Q: What is the target, and where does the binder sit?

A: It is a glutaredoxin domain-containing protein from Pentapetalae, a group of flowering plants, and the sequence may be a single domain of it. The site is a mostly helical surface mixing hydrophobic and charged side chains, approached by the first and fourth helices of a 94-residue minibinder.

Q: The target sequence is: MASSVAINSEPPTSSSSSKAVKELENPYEMVRQMASSNAVVLFSMSGCCMCTVAKRLLFGLGVGPTIIEVDHHSSGPDIQAVLFQISSDGQQPVPAIFVGGKFLGGIETLMACHINGTLVPLLKDAGALWL

The starting binder is: SEEEEWRAREYIQFLADLIKAFIEMEGKEDLAKELERELEKAGSPKEKIKVLRKIIPAIEDPEPRRFLRRMLRKLAATQKARDLAEDIRDEAID

In silico complex, binder last:
Amino acid sequence: MASSVAINSEPPTSSSSSKAVKELENPYEMVRQMASSNAVVLFSMSGCCMCTVAKRLLFGLGVGPTIIEVDHHSSGPDIQAVLFQISSDGQQPVPAIFVGGKFLGGIETLMACHINGTLVPLLKDAGALWL
Amino acid sequence: SEEEEWRAREYIQFLADLIKAFIEMEGKEDLAKELERELEKAGSPKEKIKVLRKIIPAIEDPEPRRFLRRMLRKLAATQKARDLAEDIRDEAID
Repeated sequence: MASSVAINSEPPTSSSSSKAVKELENPYEMVRQMASSNAVVLFSMSGCCMCTVAKRLLFGLGVGPTIIEVDHHSSGPDIQAVLFQISSDGQQPVPAIFVGGKFLGGIETLMACHINGTLVPLLKDAGALWL
Repeated sequence: SEEEEWRAREYIQFLADLIKAFIEMEGKEDLAKELERELEKAGSPKEKIKVLRKIIPAIEDPEPRRFLRRMLRKLAATQKARDLAEDIRDEAID
């Protein structure tokens, strides 16, 4: 009596391993996917006053962003490194605002877009505002 | 233009609301009420900017204080440039 079934059960774990390896090897792709998860995504840290400013502006406009608290995220250091790289001034990684999956900027860009009248149309085009 | 003037008022109002919020978070509610009274008395964008400039030092947290000073300075510079352009236009008409 020979069991031939046990020979053939080489599990194809490469897809799970490839997924995990992809996430570790390409932090830019990880942030891009997180940023595309909602019409507006805000990367934030606890105790950041400028992150509070960004939240107040967005909530005041009626926007419900997905908020990613970088300092509480398991991949936080990788996220932070990516946010530093895409920041134009290189000062602080947060707040970082994405609209429609595209990087808008930090607090200074967010406020400039609001004041010059381009922010609300951007939010509507991304589906973040209903009316 | 009318559209540009409306945006200046909107920007001033947002900065005022933000300054008030930081003052209130520091427990300075009487000062927040005084800010509102002073803004109502101010009849022009120029006067409102002066009111905001005077109140920002009351914010004890240096990070929002420095940020708000920077934003207000940019707004004041834009308003000054628009005032000069209007003066030039008025002279050319006469």

How are variants judged?

A: Every structure and every effect on binding here is computed, not measured. Each variant is compared with the reference, the best design so far. Mutations are always in the binder, and the residues they touch are the target's.

Q: What does R7Y/E63F do? Arg7, in the first helix, grazes Ile115, and Glu63, in the fourth, grazes Met50 and Gln92.

A: It ranks worse, with no reliable placement of the binder. Aromatic rings may fit these peripheral spots poorly, but there are no dependable contacts to check.

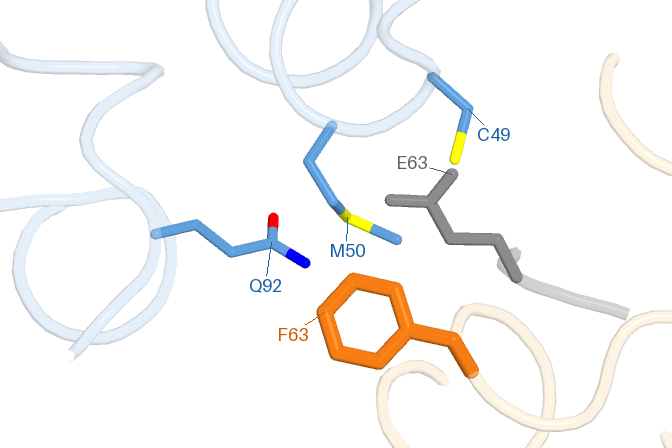
E63F near Cys49, Met50 and Gln92, with the old side chain gray, the new one orange and target residues blue. Only one of the repeated predictions is pictured each time, with dashes for its possible hydrogen bonds; some don't hold up in repeat predictions, and the text doesn't count them.

Q: And F14Y/R70K? Phe14 rests against Leu57 and Met111, while Arg70 forms a salt bridge with Glu108.

A: This pair ranks worse, and its pose is uncertain. Lysine keeps the charge, so the tyrosine hydroxyl among hydrophobic neighbours is a plausible cause, though neither mutation is isolated.

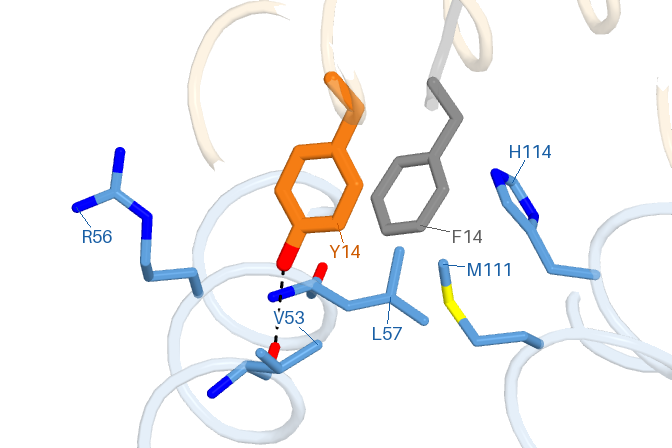
F14Y beside the target's Leu57, Met111 and His114.

Q: In L18Y/A21Q, Leu18 starts against Val53 and Ala21 just reaches Arg56. What happens?

A: The variant ranks worse and has no trustworthy pose. Both side chains grow, which might crowd the first helix against the target.

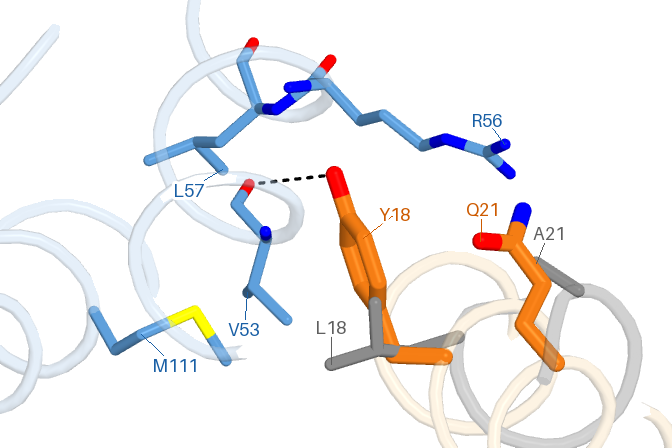
L18Y/A21Q facing the target's Val53, Arg56 and Leu57.

Q: What about E10Y/F67Y? Glu10 brushes His114, and Phe67 lies against Met50, Ile107 and Met111.

A: It ranks far worse, leaving the binding mode unresolved. Burying a hydroxyl in the nonpolar surroundings of position 67 could be costly, but Tyr10 may contribute too.

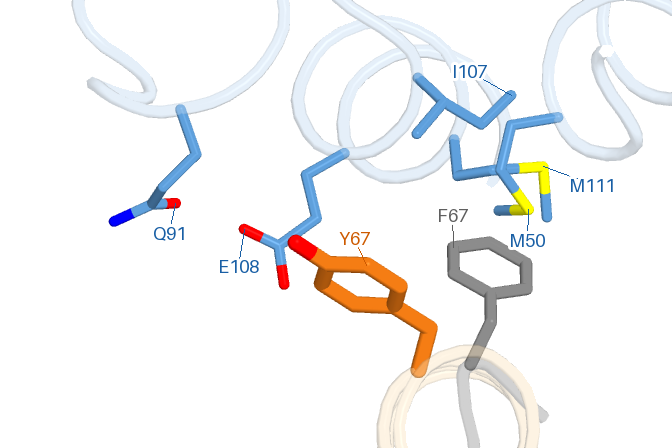
F67Y among the target's Met50, Ile107 and Met111.

Q: R70Y/M71R replaces the arginine paired with Glu108 and the methionine touching Glu108 and Met111. How does it fare?

A: It ranks worse, again without a credible pose. Arg71 could in principle pair with Glu108, but may also bring charge against hydrophobic Met111.

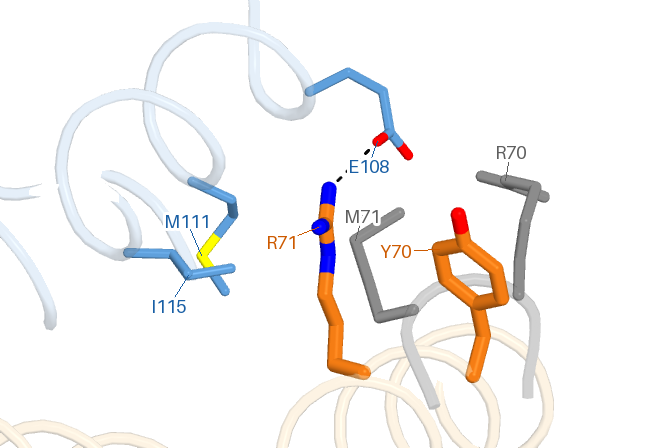
R70Y/M71R near the target's Glu108, Met111 and Ile115.

Q: What of E10V/Y11M, where Glu10 skims His114 and Tyr11 leans on Ile115?

A: The ranking is about the same. Val10 still skims His114, while Met11 reaches Met111, His114 and Ile115. The aromatic ring at 11 appears dispensable, and the broader contact brings no net gain.

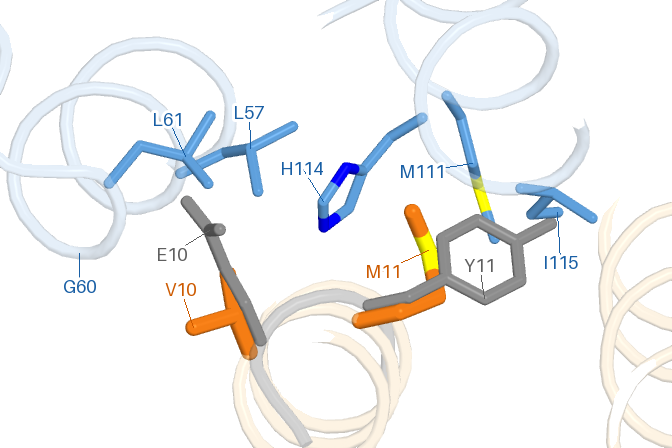
E10V/Y11M near Met111, His114 and Ile115, with the old binder laid onto the new pose.

Q: A21V/R70I changes the alanine at the edge of Arg56 and the arginine bridging to Glu108. What follows?

A: It ranks level with the reference. Val21 lightly touches Thr52 and Arg56, Ile70 has no lasting target contact, and the binder's Glu63 settles against Met50. The salt bridge seems expendable, unless other changes offset its loss.

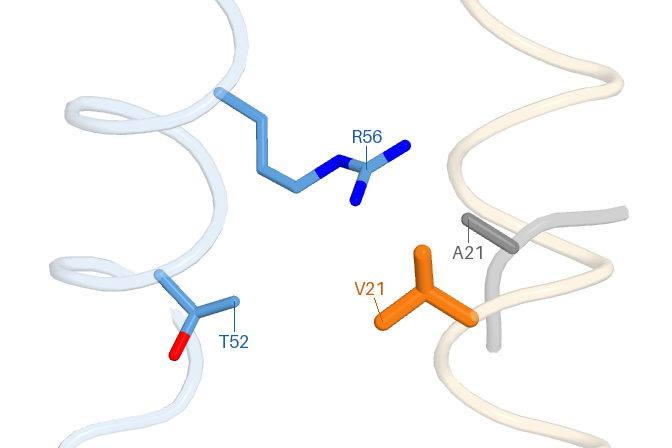
A21V beside the target's Thr52 and Arg56.

Q: How about R7Q/Y11S? Arg7 grazes Ile115, and Tyr11 rests on it.

A: This ranks far better and becomes the reference. Gln7 lies against Gly117, Ser11 keeps the Ile115 contact, and the binder's Phe14 gains Arg56. Smaller side chains may let the first helix seat more closely, though the two mutations cannot be credited separately.

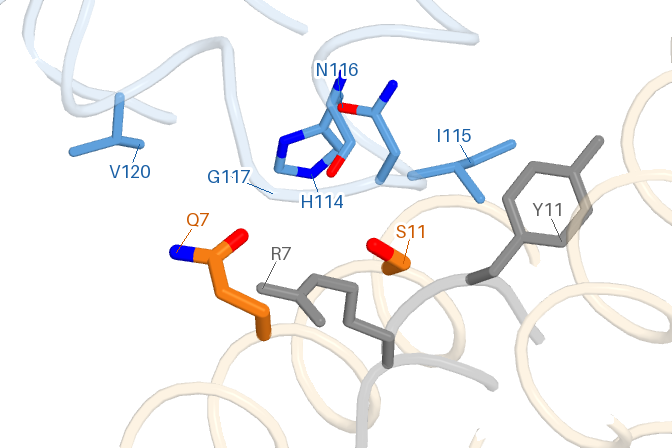
R7Q/Y11S near the target's His114, Ile115 and Gly117.

Q: E10R/S11Y alters Glu10, at the fringe of His114, and Ser11, against Ile115. What is the result?

A: It ranks far worse. Arg10 only brushes His114, and Tyr11 contacts both His114 and Ile115. Touching more residues need not mean fitting better: the result agrees with a preference for a small residue at 11, although the charge reversal at 10 could also matter.

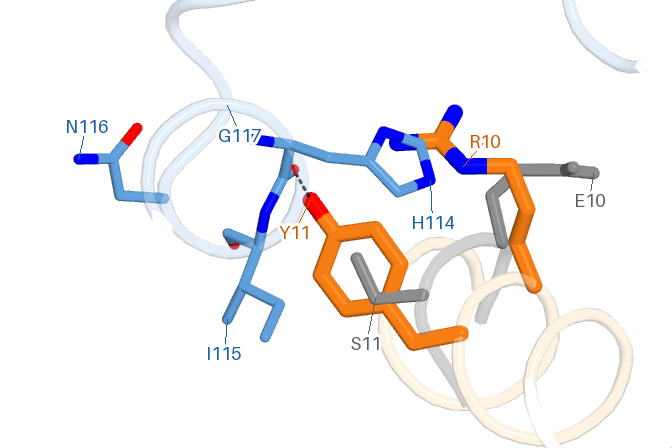
E10R/S11Y beside the target's His114 and Ile115.

Q: And F14L/K41R? Phe14 touches Arg56, Leu57 and Met111, while Lys41, in the second helix, has no steady partner on the target.

A: The pair ranks worse. Leu14 keeps Leu57 and meets Leu61 and His114 in place of Arg56 and Met111. The binder's Ser11 gains a hydrogen bond to His114, and Met71 a contact with Glu108. Since Arg41 stays clear of the target, the likelier cause is that leucine fills this hydrophobic patch less well than a ring.

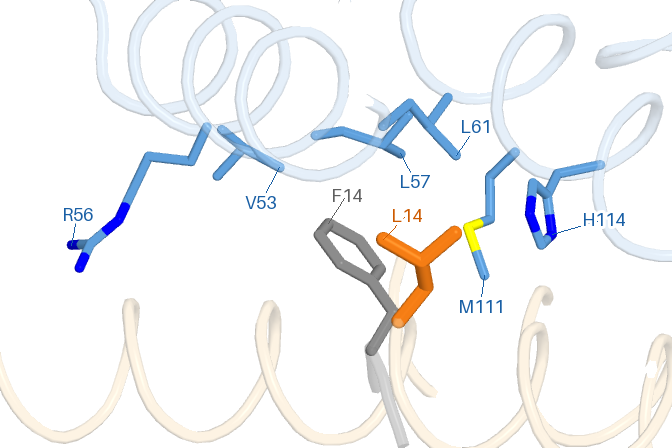
F14L among the target's Leu57, Leu61, Met111 and His114.

Q: R70H/L75Q replaces Glu108's salt-bridge partner and a leucine just touching Ile115. Where does it rank?

A: Far worse, with no dependable pose. Losing the bridge was tolerated with Ile70, so suspicion falls on polar Gln75 beside Ile115, or on histidine itself.

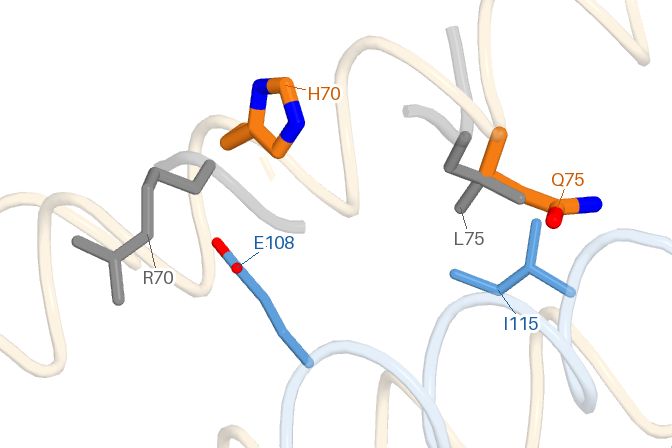
R70H/L75Q near the target's Glu108 and Ile115.

Q: What does D17E/M25G do? In the first helix, Asp17 grazes Arg56 and Met25 makes no lasting target contact.

A: The ranking is essentially unchanged. Glu17 still only grazes Arg56, and Gly25 has no steady contact, so the reference stays.

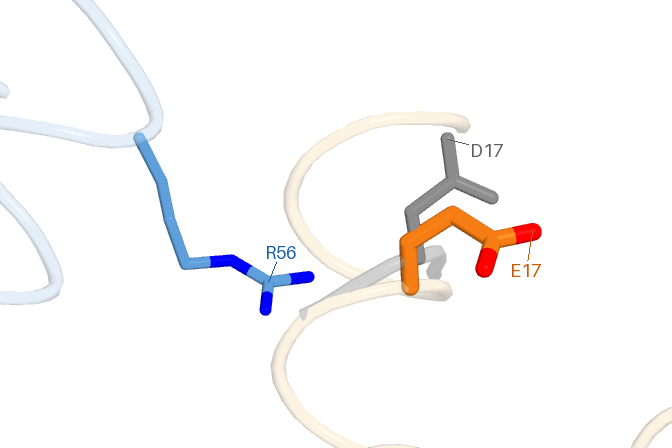
D17E beside the target's Arg56.

Q: And D17E/K74L? Asp17 is at the edge of Arg56, and Lys74 now lightly touches Glu108, Ala112 and Ile115.

A: It ranks better and is carried forward. Glu17 remains marginal, while Leu74 nestles against Ala112 and Ile115. The binder's Met71 gains Glu108, and its Arg82 hydrogen-bonds to the backbone of Ile115. D17E made no evident difference alongside M25G, so the gain probably comes from leucine suiting two nonpolar neighbours.

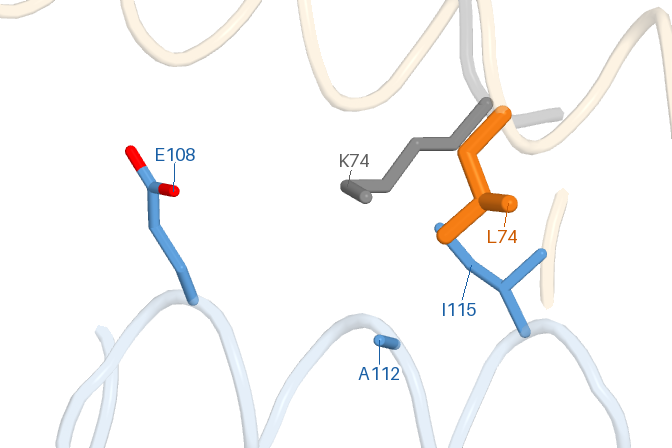
K74L near the target's Glu108, Ala112 and Ile115.

Q: L18A/L75A changes two leucines, Leu18 against Val53 and Leu75 now against Ile115. How does that go?

A: It ranks better, making it the new reference. Ala18 meets Leu57, and Ala75 keeps Ile115. The binder's Glu10 now lies against His114 and hydrogen-bonds to it, Phe14 trades Arg56 for Leu61, and Phe67 loses Val53. Less bulk seems to let the helices settle differently, though either alanine could be responsible.

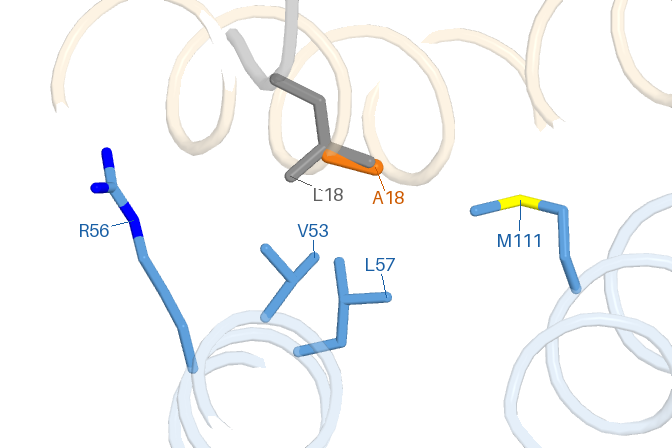
L18A facing the target's Val53, Leu57 and Met111.

Q: What about E63H/A75G, with Glu63 resting on Met50 and Ala75 on Ile115?

A: This one ranks worse. His63 keeps Met50, but Gly75 hardly reaches Ile115. The binder's Glu10 loses His114 and Met71 loses Ile115, although Leu15 gains Ile115 and Ala18 gains Met111. Glycine removes a methyl group and tends to loosen helices, which may explain the drop, but His63 cannot be excluded.

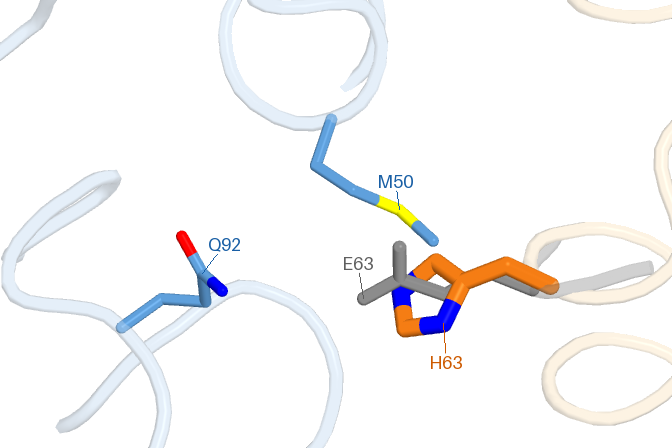
E63H beside the target's Met50 and Gln92.

Q: In F14A/L15A, Phe14 starts out touching Leu57, Leu61, Leu110, Met111 and His114, and Leu15 touching Met111. What happens?

A: The variant ranks far worse. Ala14 only skims Leu57, Met111 and His114, and Ala15 only skims Met111. The binder's Gln7 and Glu10 lose their hydrogen bonds to His114, and Ala18 moves from Leu57 to Val53. The two alanines probably leave the hydrophobic centre underfilled.

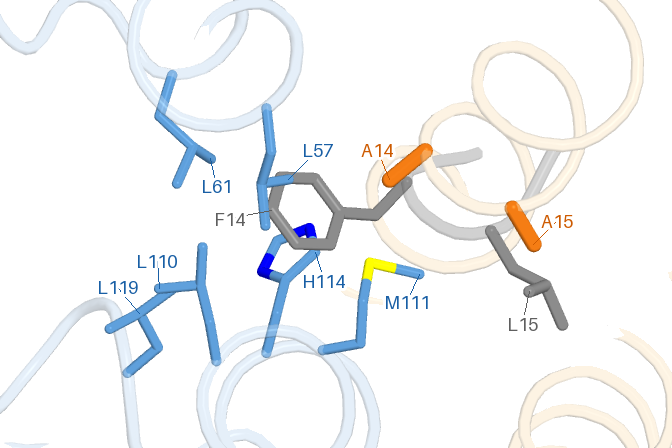
F14A/L15A among the target's Leu57, Leu61, Leu110, Met111 and His114.

Q: And A18M/L74A? Ala18 sits against Leu57, and Leu74 against Ala112 and Ile115.

A: It ranks far worse. Met18 lies on Val53 and Arg56, while Ala74 retains just a light touch on Ile115. The binder's Phe14 loses Leu61, and both hydrogen bonds to His114 disappear. Gln7 bonds instead to the backbone of Gly117 and Val120, and Glu3 pairs with the target's Lys124, without making up the loss. Bulk at 18 may displace the helix while Ala74 gives up useful packing.

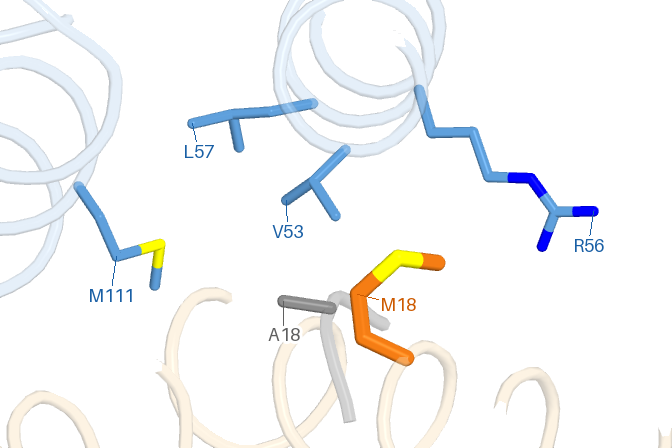
A18M facing the target's Val53, Arg56 and Leu57.

Q: Which design is best overall?

A: The one carrying R7Q/Y11S/D17E/L18A/K74L/L75A. It ranks far better than the start, and its predicted interface is confident.

Its sequence is: SEEEEWQARESIQFLAEAIKAFIEMEGKEDLAKELERELEKAGSPKEKIKVLRKIIPAIEDPEPRRFLRRMLRLAAATQKARDLAEDIRDEAID

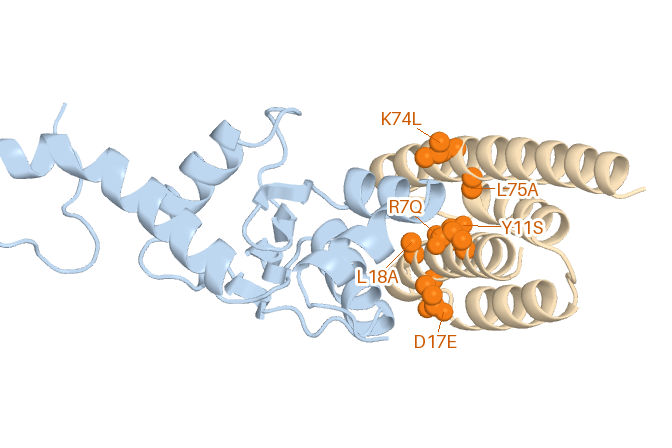
The final complex, with the target pale blue, the binder pale orange and side chains that differ from the start as orange spheres.

Q: What does this target want from a binder?

A: The predictions favor a hydrophobic centre. Binder Phe14 covers the target's Leu57, Leu61, Leu110, Met111 and His114, with Leu15 beside it on Met111. Binder Phe22 and Phe67 flank the target's Met50, Met71 spans Glu108, Met111 and Ile115, and Leu74 covers Ala112 and Ile115.

Around these they favor small residues: Ser11 and Ala75 against the target's Ile115, and Ala18 against Leu57. Polar groups line the rim. Binder Gln7 and Glu10 hydrogen-bond to His114, and Arg82 to the Ile115 backbone. Binder Glu17 and Glu24 pair with Arg56, and Arg70 with Glu108, though that last bridge appears optional.

The predictions argue against tyrosine at binder positions 14 or 67, bulk at 11 or 18, arginine at 71, shrinking 14, 15 or 74, and glycine or glutamine at 75. Because mutations came in pairs, each of these is an inference, best supported where several variants agree, as at 14 and 18.